# Side-chain swaps in an antibody against DNA polymerase I

An arginine on a loop beside a patch of helices is the most distinctive residue of this site on the 5'-3' exonuclease domain of Mycobacterium bovis DNA polymerase I. Both chains of the starting antibody Fv reached it. All structures and binding effects here were computed rather than measured, so they may be mistaken.

Target: TPRQYPDFAALRGDPSDNLPGIPGVGEKTAAKWIAEYGSLRSLVDNVDAVRGKVGDALRANLASVVRNRELTDLVRDVPLAQTPDTLRLQPWDR

Starting Fv: VH: QVQLVQSGAEVKKPGASVKVSCKGSGYTFTSHYIHWVRQAPGQRLEWIGEIYPGDGDTYYNQKFKGRVTLTVDISASTAYMELSSLRSEDTAVYYCARRSLLGGGIIALDVWGQGTLVTVSS VL: DVVMTQSPLSLPVTPGEPASISCRSSQSLVHSSGNTYLNWYLQKPGQSPQLLIYGVSNRASGVPDRFSGSGSGTDFTLKISRVEAEDVGVYYCMQLSKDLDTFGQGTKVEIK

Modelled complex:
């Protein structure tokens, strides 16, 4: 959902905002985690149950993921961005 | 209302394969991992592996890697566990179980199938 | 990997009396998130396992409040404050981690 995009972007990265993602975590994995856990916070709270290489990558990059999520919040909390394109409802820009 | 219904008991000879089915109903099948667990007579429950039906992603207990294959048929809301090169020590009740995010944001296996007895005998 | 050890393995009880089951893990179950994935299951005679307690102390939906869980680190306990006839069966502790799920040996609770 649109409410989940900041969490999705924190995991996958967002080239339009210069937010690097987690190595090995793409669109599909990020979407799966958000669908299962509902939010980045819930995913982080359950990080020690996430399996496979992508789980290892997530655990190794938790500080970066949390920082990306905070940066995404700051961008949304700052008054209207300098260009109209930053208000798009479908921010799947890669 | 949430249910996992498994296929019936199987009798197999050593060296054969068995495929157990697990049909989910009453929930969004593609949004919950399905775990497989077995229980040999007089033994503890033993975890086999898990599959995410939404994308088919799997993770296996190392002890079974190479002999077990987990698959799903999304259109039938059914998960499958296939175990090959059967031995007598594979005789067990095989269970499927759904993983869910419960209160407090904690995941757990909350719904289990009725179990499928697989007997491997000469 | 993580070994789960239960005691006692057999627990005959008198109806109305309390029961206590211990579960010890070979490694600390405290994870970096602060959560502990220690669950308790009951397998009644002829039935599949059913979830009783998750995350150490949370009762699953429909589980009576006579069941309680506690513990931390490597030592965990399931208590039944007043055992009833329908509580008979085998109780299992279980841990979930990034590598694999493991179960205790089971504790058979029966009416003496």
């Amino acid at each position: 959902t649109p409410r989940q995009y900041p969490d999705f972007a924190a995991l996958r990265g967002d080239p339009s905002d210069n937010l690097p993602g987690i190595p090995g975590v793409g669109e599909k994995t990020a979407a799966k985690w958000i669908a299962e856990y509902g939010s980045l916070r819930s995913l982080v709270d359950n990080v020690d149950a996430v399996r496979g290489k992508v789980g290892d990558a997530l655990r190794a990059n938790l500080a970066s993921v949390v920082r990306n999520r905070e940066l995404t919040d700051l961008v949304r909390d700052v008054p209207l961005a300098q260009t109209p394109d930053t208000l798009r409802l479908q921010p799947w820009d890669r | 209302q949430v249910q996992l219904v498994q296929s019936g008991a199987e009798v197999k000879k050593p060296g054969a394969s068995v495929k157990v089915s697990c049909k989910g109903s009453g929930y969004t099948f593609t949004s919950h991992y399905i775990h497989w667990v077995r229980q040999a007579p007089g033994q503890r429950l033993e975890w086999i592996g898990e599959i995410y039906p939404g994308d088919g992603d799997t993770y296996y207990n190392q002890k079974f890697k190479g002999r077990v294959t987990l698959t799903v048929d999304i259109s039938a809301s059914t998960a499958y566990m296939e175990l090959s090169s059967l031995r007598s020590e594979d005789t067990a009740v095989y269970y499927c179980a759904r993983r869910s995010l419960l209160g407090g944001g904690i995941i757990a296996l909350d719904v289990w199938g009725q179990g499928t007895l697989v007997t491997v005998s000469s | 990997d993580v070994v789960m050890t239960q005691s006692p393995l057999s627990l005959p009880v008198t109806p109305g009396e309390p029961a206590s089951i211990s579960c010890r893990s070979s490694q600390s179950l405290v994870h970096s998130s602060g959560n502990t994935y220690l669950n308790w299951y009951l397998q009644k005679p002829g039935q599949s396992p059913q979830l009783l307690i998750y995350g150490v102390s949370n009762r699953a939906s429909g589980v009576p409040d006579r069941f309680s869980g506690s513990g931390s680190g490597t030592d965990f306990t399931l208590k039944i404050s007043r055992v009833e006839a329908e509580d008979v069966g085998v109780y299992y502790c279980m841990q979930l981690s990034k590598d694999l799920d493991t179960f205790g040996q089971g504790t058979k609770v029966e009416i003496k």

Numbering is sequential along each chain, which makes that arginine target R51. Antibody residues are marked VH or VL, and the baseline is the best design so far.

## VH H32->Y and VL N35->K

These swaps left predicted affinity about the same. VH Y32 reached target P91, where histidine had no steady contact. VL K35 traded a hydrogen bond to the target D45 backbone for packing against D45 and N46. Packing was also gained and lost elsewhere, so the effects may have cancelled. Neither swap was kept.

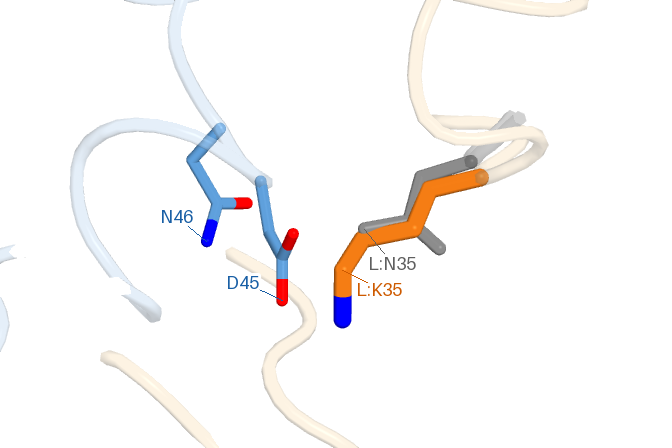
VL N35->K by target D45 and N46, with the old binder laid onto the new pose, the old side chain gray, the new one orange and target residues blue. Only one of the repeated predictions is pictured each time, with dashes for its possible hydrogen bonds; the text follows the consensus of the predictions, so the two can differ.

## VL S33->R and VL N35->K

Predicted affinity increased with this pair, which became the baseline. VL S33 had hydrogen-bonded to the target D45 backbone; arginine formed a salt bridge with that acid and extended the packing to target V44 and V47. VL K35 again lay against target D45 and N46. Long, positive side chains plausibly suited this acidic stretch, though neither swap could be credited alone.

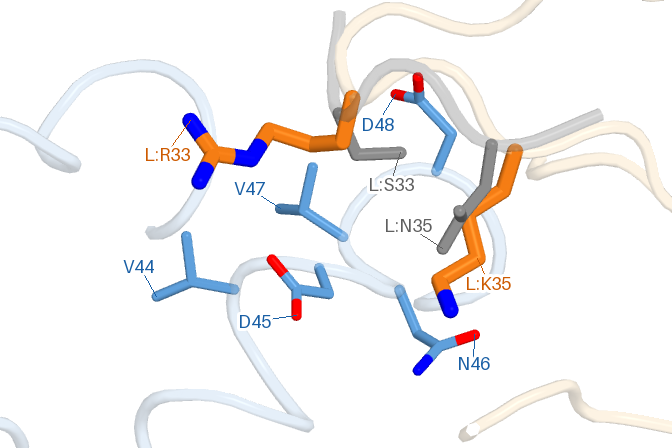
VL S33->R and VL N35->K along target V44 through D48.

## VH E50->W, VL Y37->K and VL K98->Y

This design was expected to be a far weaker binder and was dropped. It could not be placed reliably on the target. Previously, VH E50 had paired with target R51, VL Y37 had hydrogen-bonded to target N46, and VL K98 had rested on target R59. Replacing an acid beside the arginine with bulky tryptophan was one possible cause.

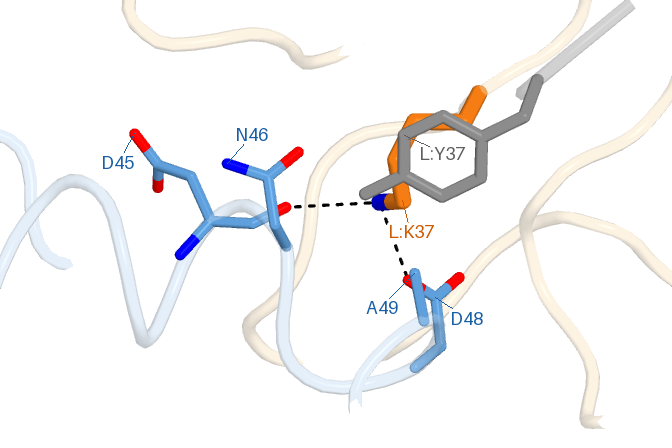
VL Y37->K with target D45, N46, D48 and A49.

## VH Y59->Q

Glutamine here made little difference to predicted affinity, and tyrosine stayed. The ring had covered target R51 and G52, while glutamine touched only R51, suggesting that the ring's extra reach was dispensable.

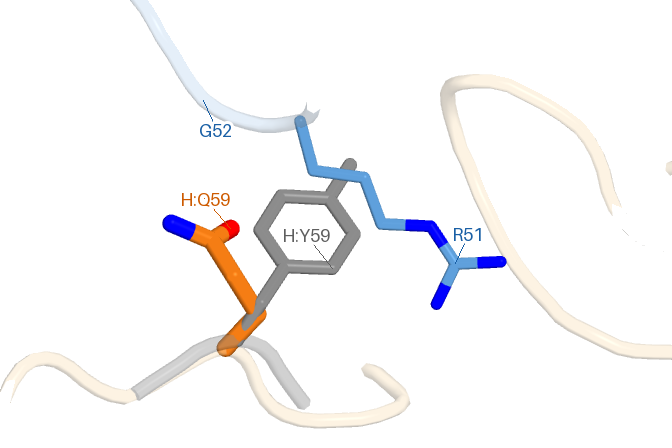
VH Y59->Q beside target R51 and G52.

## VL H31->Y

Predicted affinity held steady with this swap, which was not kept. Tyrosine lay against target D48 as histidine had, although neighboring VL S32 lost its hydrogen bonding to that residue. The larger ring apparently offered no net benefit.

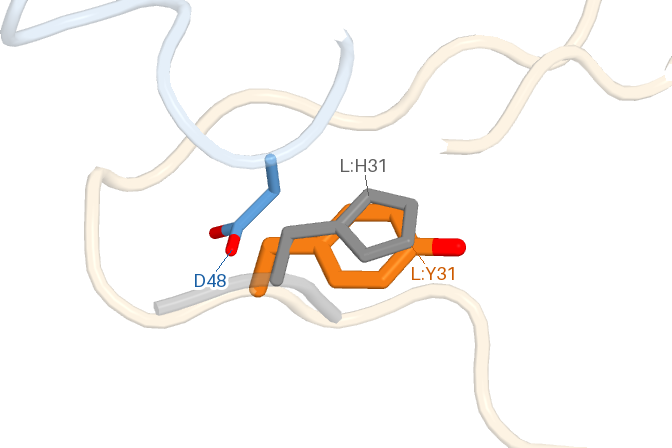
VL H31->Y beside target D48.

## VH D57->E and VL R33->N

Together these swaps sharply decreased predicted affinity and were discarded. The baseline had salt bridges from VH D57 to target K32 and from VL R33 to target D45. Glutamate lengthened the acid and asparagine removed the positive charge, but without a trustworthy model of the new complex, the cause remained open.

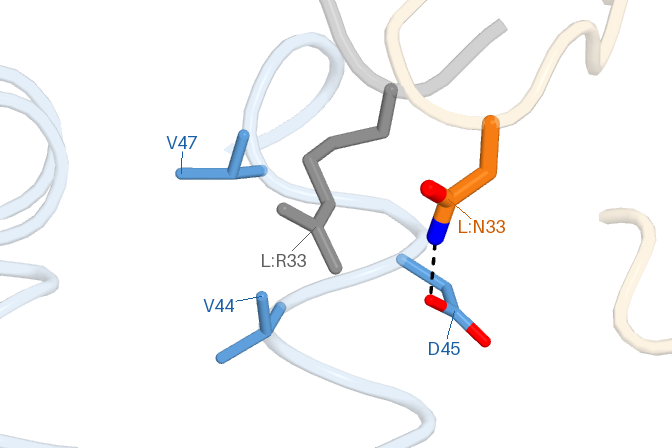
VL R33->N with target V44, D45 and V47.

## VH R99->T, VL S32->H and VL R33->V

A much weaker binder was predicted, so the baseline stood. VH R99 had paired with target E36, VL S32 had hydrogen-bonded to target D48, and VL R33 had paired with target D45. Removing so much complementarity to the target's acids may have been costly, although the new placement was too uncertain to read.

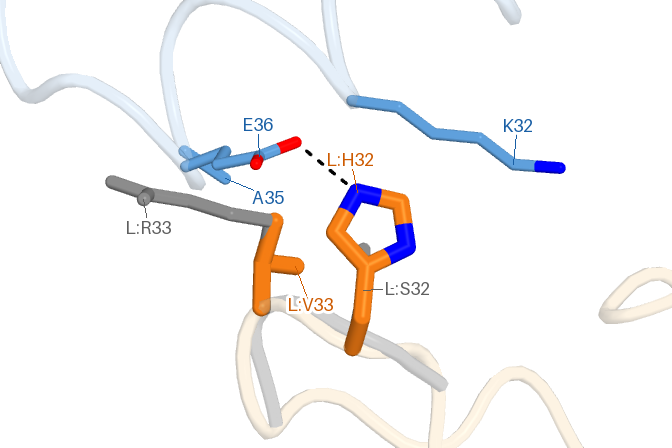
VL R33->V and VL S32->H with target K32, A35 and E36, the old binder laid onto the new pose.

## VL S97->N

This single swap increased predicted affinity and was carried forward. Serine and asparagine both hydrogen-bonded to target R51 through their backbone, so the direct contact did not explain the gain. VH R99 no longer sat close to that arginine, which may have eased repulsion.

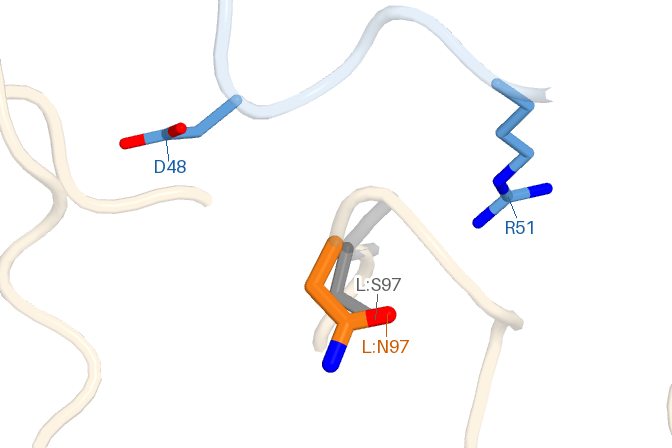
VL S97->N near target D48 and R51.

## VH I107->L, VH L109->F and VL H31->G

A slight increase in predicted affinity made this design the baseline. VH L107 kept isoleucine's packing against target Y37 but lost N46, which VL K35 now touched. VH position 109 had no steady target contact before or after, and VL G31 only grazed target D48, where histidine had packed. These contacts gave no clear reason for the gain.

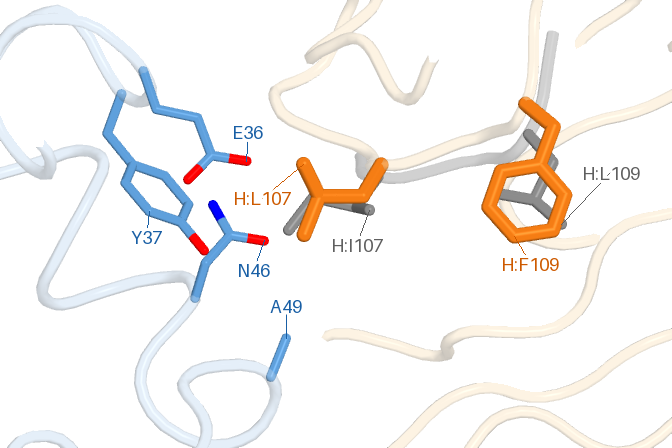
VH I107->L and VH L109->F with target E36, Y37, N46 and A49.

## VL R33->S, VL K98->P and VL L100->P

Predicted affinity decreased steeply, and the swaps were rejected. VL S33 replaced the salt bridge to target D45 with a hydrogen bond to its backbone. The backbones of VL K98 and VL L100 had bonded to target D48 and R51, respectively, whereas neither proline held a steady contact. Proline restricts the backbone and lacks an amide hydrogen, so the pair may have distorted CDR-L3.

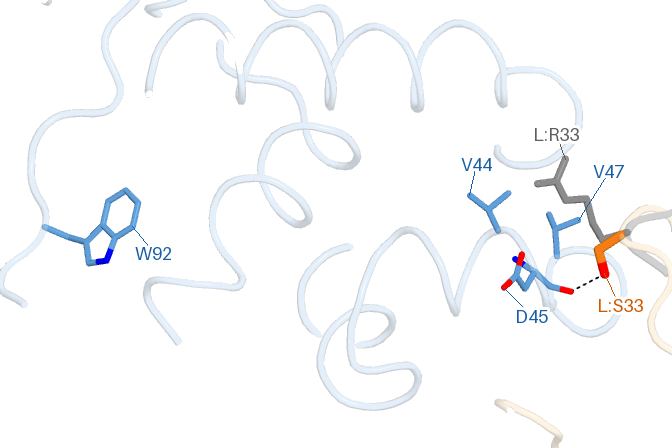
VL R33->S with target V44, D45, V47 and W92.

## VL K98->P

Alone, this swap was expected to give a slightly weaker binder, so lysine stayed. Proline lost the backbone-to-backbone hydrogen bond with target D48, but packed against D48 and R59 and bonded to target R51 through its own backbone. Those contacts perhaps offset part of the loss.

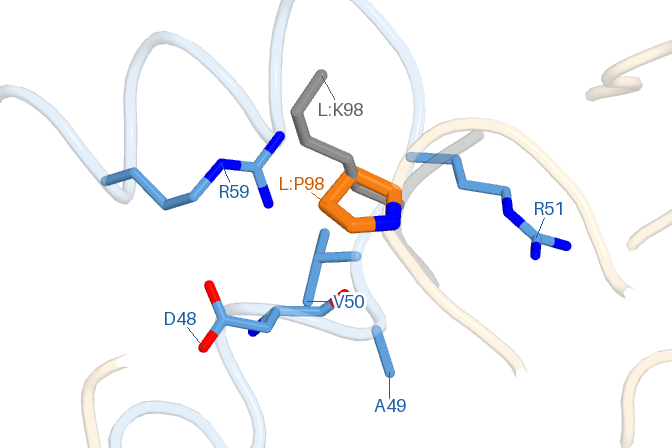
VL K98->P beside target D48 through R51, and R59.

## VL N97->W and VL D101->Q

This pair caused a large decrease in predicted affinity and was dropped. VL W97 lay against target D48 and lost asparagine's backbone bond to target R51. VL Q101 offered that arginine a neutral hydrogen bond in place of a salt bridge. A poorer fit around the arginine seemed the likely cause, with either swap possibly responsible.

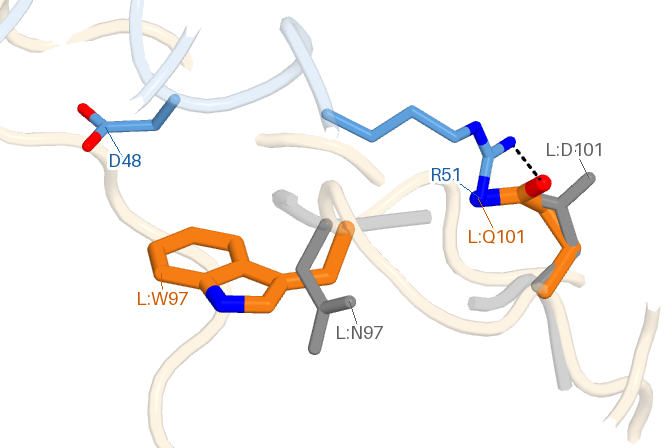
VL N97->W and VL D101->Q by target D48 and R51.

## VH S31->K, VL Y37->W and VL D99->Q

The design was expected to bind about as well as the baseline and was not adopted. VH K31 reached target A35, where serine had only brushed target E36. VL W37 preserved tyrosine's hydrogen bond to target N46 and packed more broadly, suggesting room for a larger aromatic donor. VL position 99 stayed at the fringe of target R51.

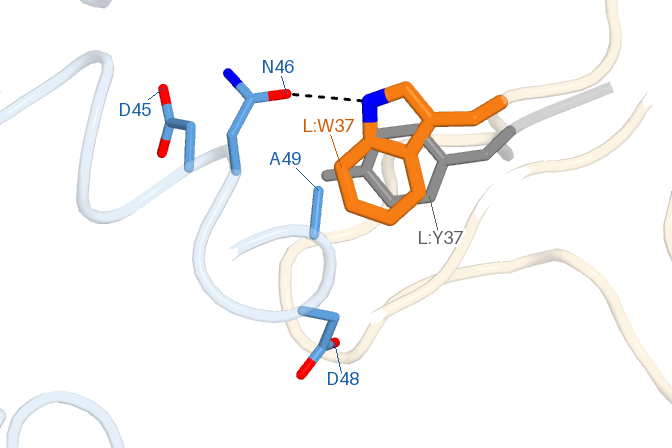
VL Y37->W with target D45, N46, D48 and A49.

## VL R33->S

Restoring serine left predicted affinity essentially unchanged, and arginine remained in the baseline. The salt bridge to target D45 and packing against V44 disappeared, but VL S33 and VL Y37 both hydrogen-bonded to the D45 backbone. That arrangement apparently served equally well, which argued against crediting the earlier gain simply to the salt bridge.

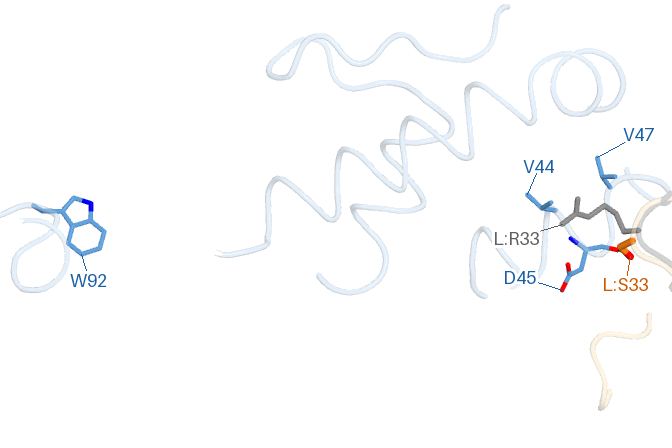
VL R33->S near target V44, D45, V47 and W92.

## VH L101->S and VL K98->D

Predicted affinity barely moved, and neither swap was retained. VH S101 touched target E36 where leucine had touched target Y37. VL D98 kept the backbone bond to target D48 and gained a salt bridge with target R59, but also approached target D56. Attraction and repulsion may have balanced.

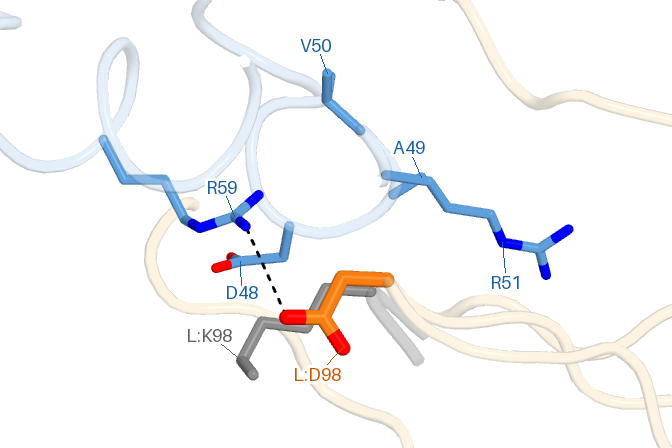
VL K98->D beside target D48 through R51, and R59.

## VL R33->S, VL N97->G and VL K98->P

This combination was expected to be a far weaker binder and was discarded. VL S33 lost the salt bridge to target D45, VL P98 lost the backbone bond to target D48, and VL G97 kept the one to target R51. Serine and proline had cost little or nothing separately, so either their effects compounded or flexible glycine added a penalty; the contacts did not settle which.

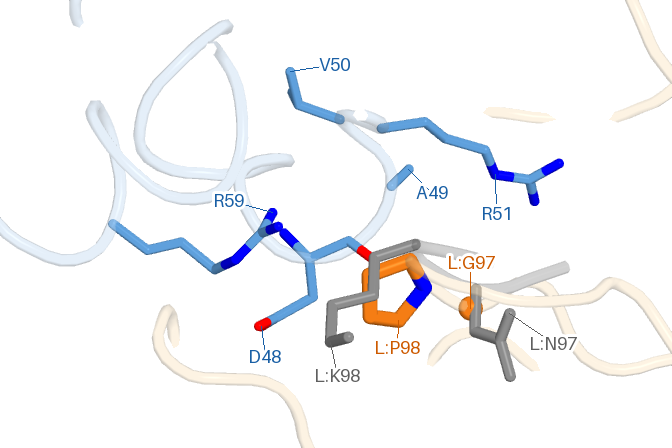
VL K98->P and VL N97->G with target D48 through R51, and R59.

## VH Y52->L and VL D99->W

Predicted affinity decreased with these swaps, so the baseline held. VH L52 still lay against target K32, but nearby VH D55 lost its packing and salt bridge there. VL W99, like aspartate, hardly reached target R51. Disruption around the lysine was a plausible cause, though neither swap was tested alone.

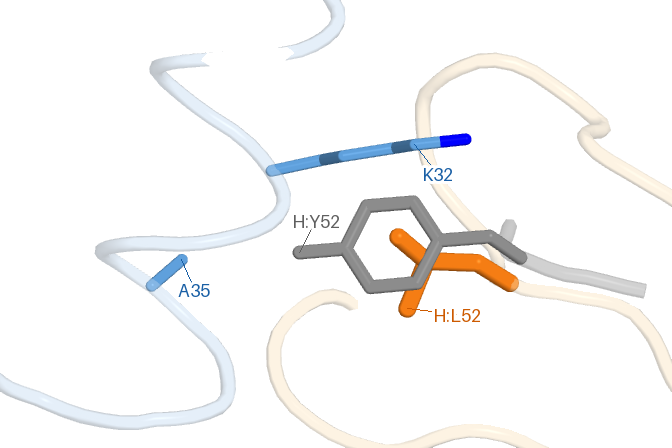
VH Y52->L by target K32 and A35.

## VH Y33->E and VL G31->Y

No real change in affinity was predicted, and the pair was set aside. VH E33 stayed against target E36, now as a like charge, and formed a salt bridge with target K32, perhaps replacing the one VH D55 lost. VL Y31 restored the packing against target D48 that glycine lacked.

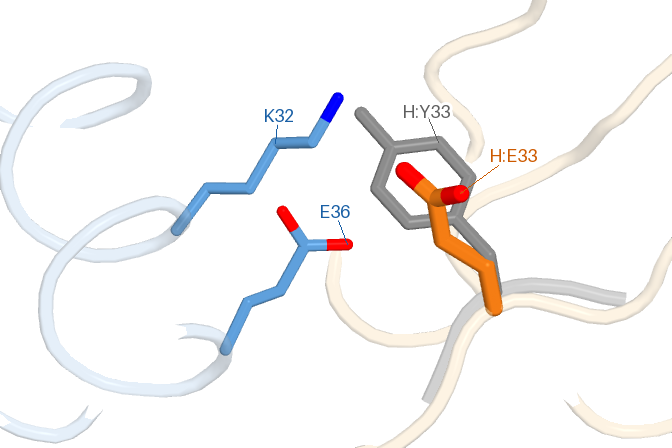
VH Y33->E by target K32 and E36.

## VL L100->Q

Glutamine left predicted affinity level and was not kept. Both residues hydrogen-bonded to target R51 through the backbone, which probably explained why the side chain mattered little.

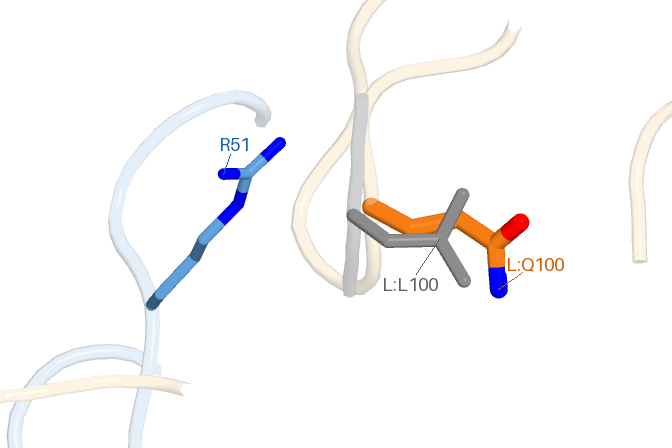
VL L100->Q beside target R51.

## The final design and what the predictions favor

The best design carried VH I107->L and L109->F with VL H31->G, S33->R, N35->K and S97->N. It was expected to be a far stronger binder than the starting Fv, with moderate confidence in the modelled interface.

Final Fv: VH: QVQLVQSGAEVKKPGASVKVSCKGSGYTFTSHYIHWVRQAPGQRLEWIGEIYPGDGDTYYNQKFKGRVTLTVDISASTAYMELSSLRSEDTAVYYCARRSLLGGGILAFDVWGQGTLVTVSS VL: DVVMTQSPLSLPVTPGEPASISCRSSQSLVGSRGKTYLNWYLQKPGQSPQLLIYGVSNRASGVPDRFSGSGSGTDFTLKISRVEAEDVGVYYCMQLNKDLDTFGQGTKVEIK

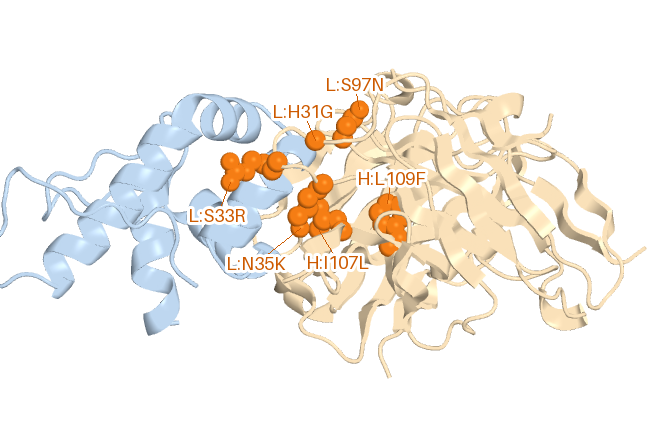
The final complex, with the target pale blue, the binder pale orange and side chains that differ from the start as orange spheres.

The predictions favored surrounding target R51 with acids at VH 50 and VL 101 and backbone hydrogen bonds from VL 97 and 100, with asparagine preferred at VL 97. Target K32 appeared to suit tyrosine at VH 52 and acids at VH 55 and 57, while target E36 paired with arginine at VH 99. Along target D45 to A49, the models accepted arginine or serine at VL 33, lysine at VL 35, and an aromatic hydrogen-bond donor at VL 37.

They disfavored designs that stripped charged partners from target R51 or E36, or that combined proline at VL 98 with serine at VL 33 and another proline or a glycine in CDR-L3. Those warnings came from grouped swaps, so they applied most firmly to the combinations tried.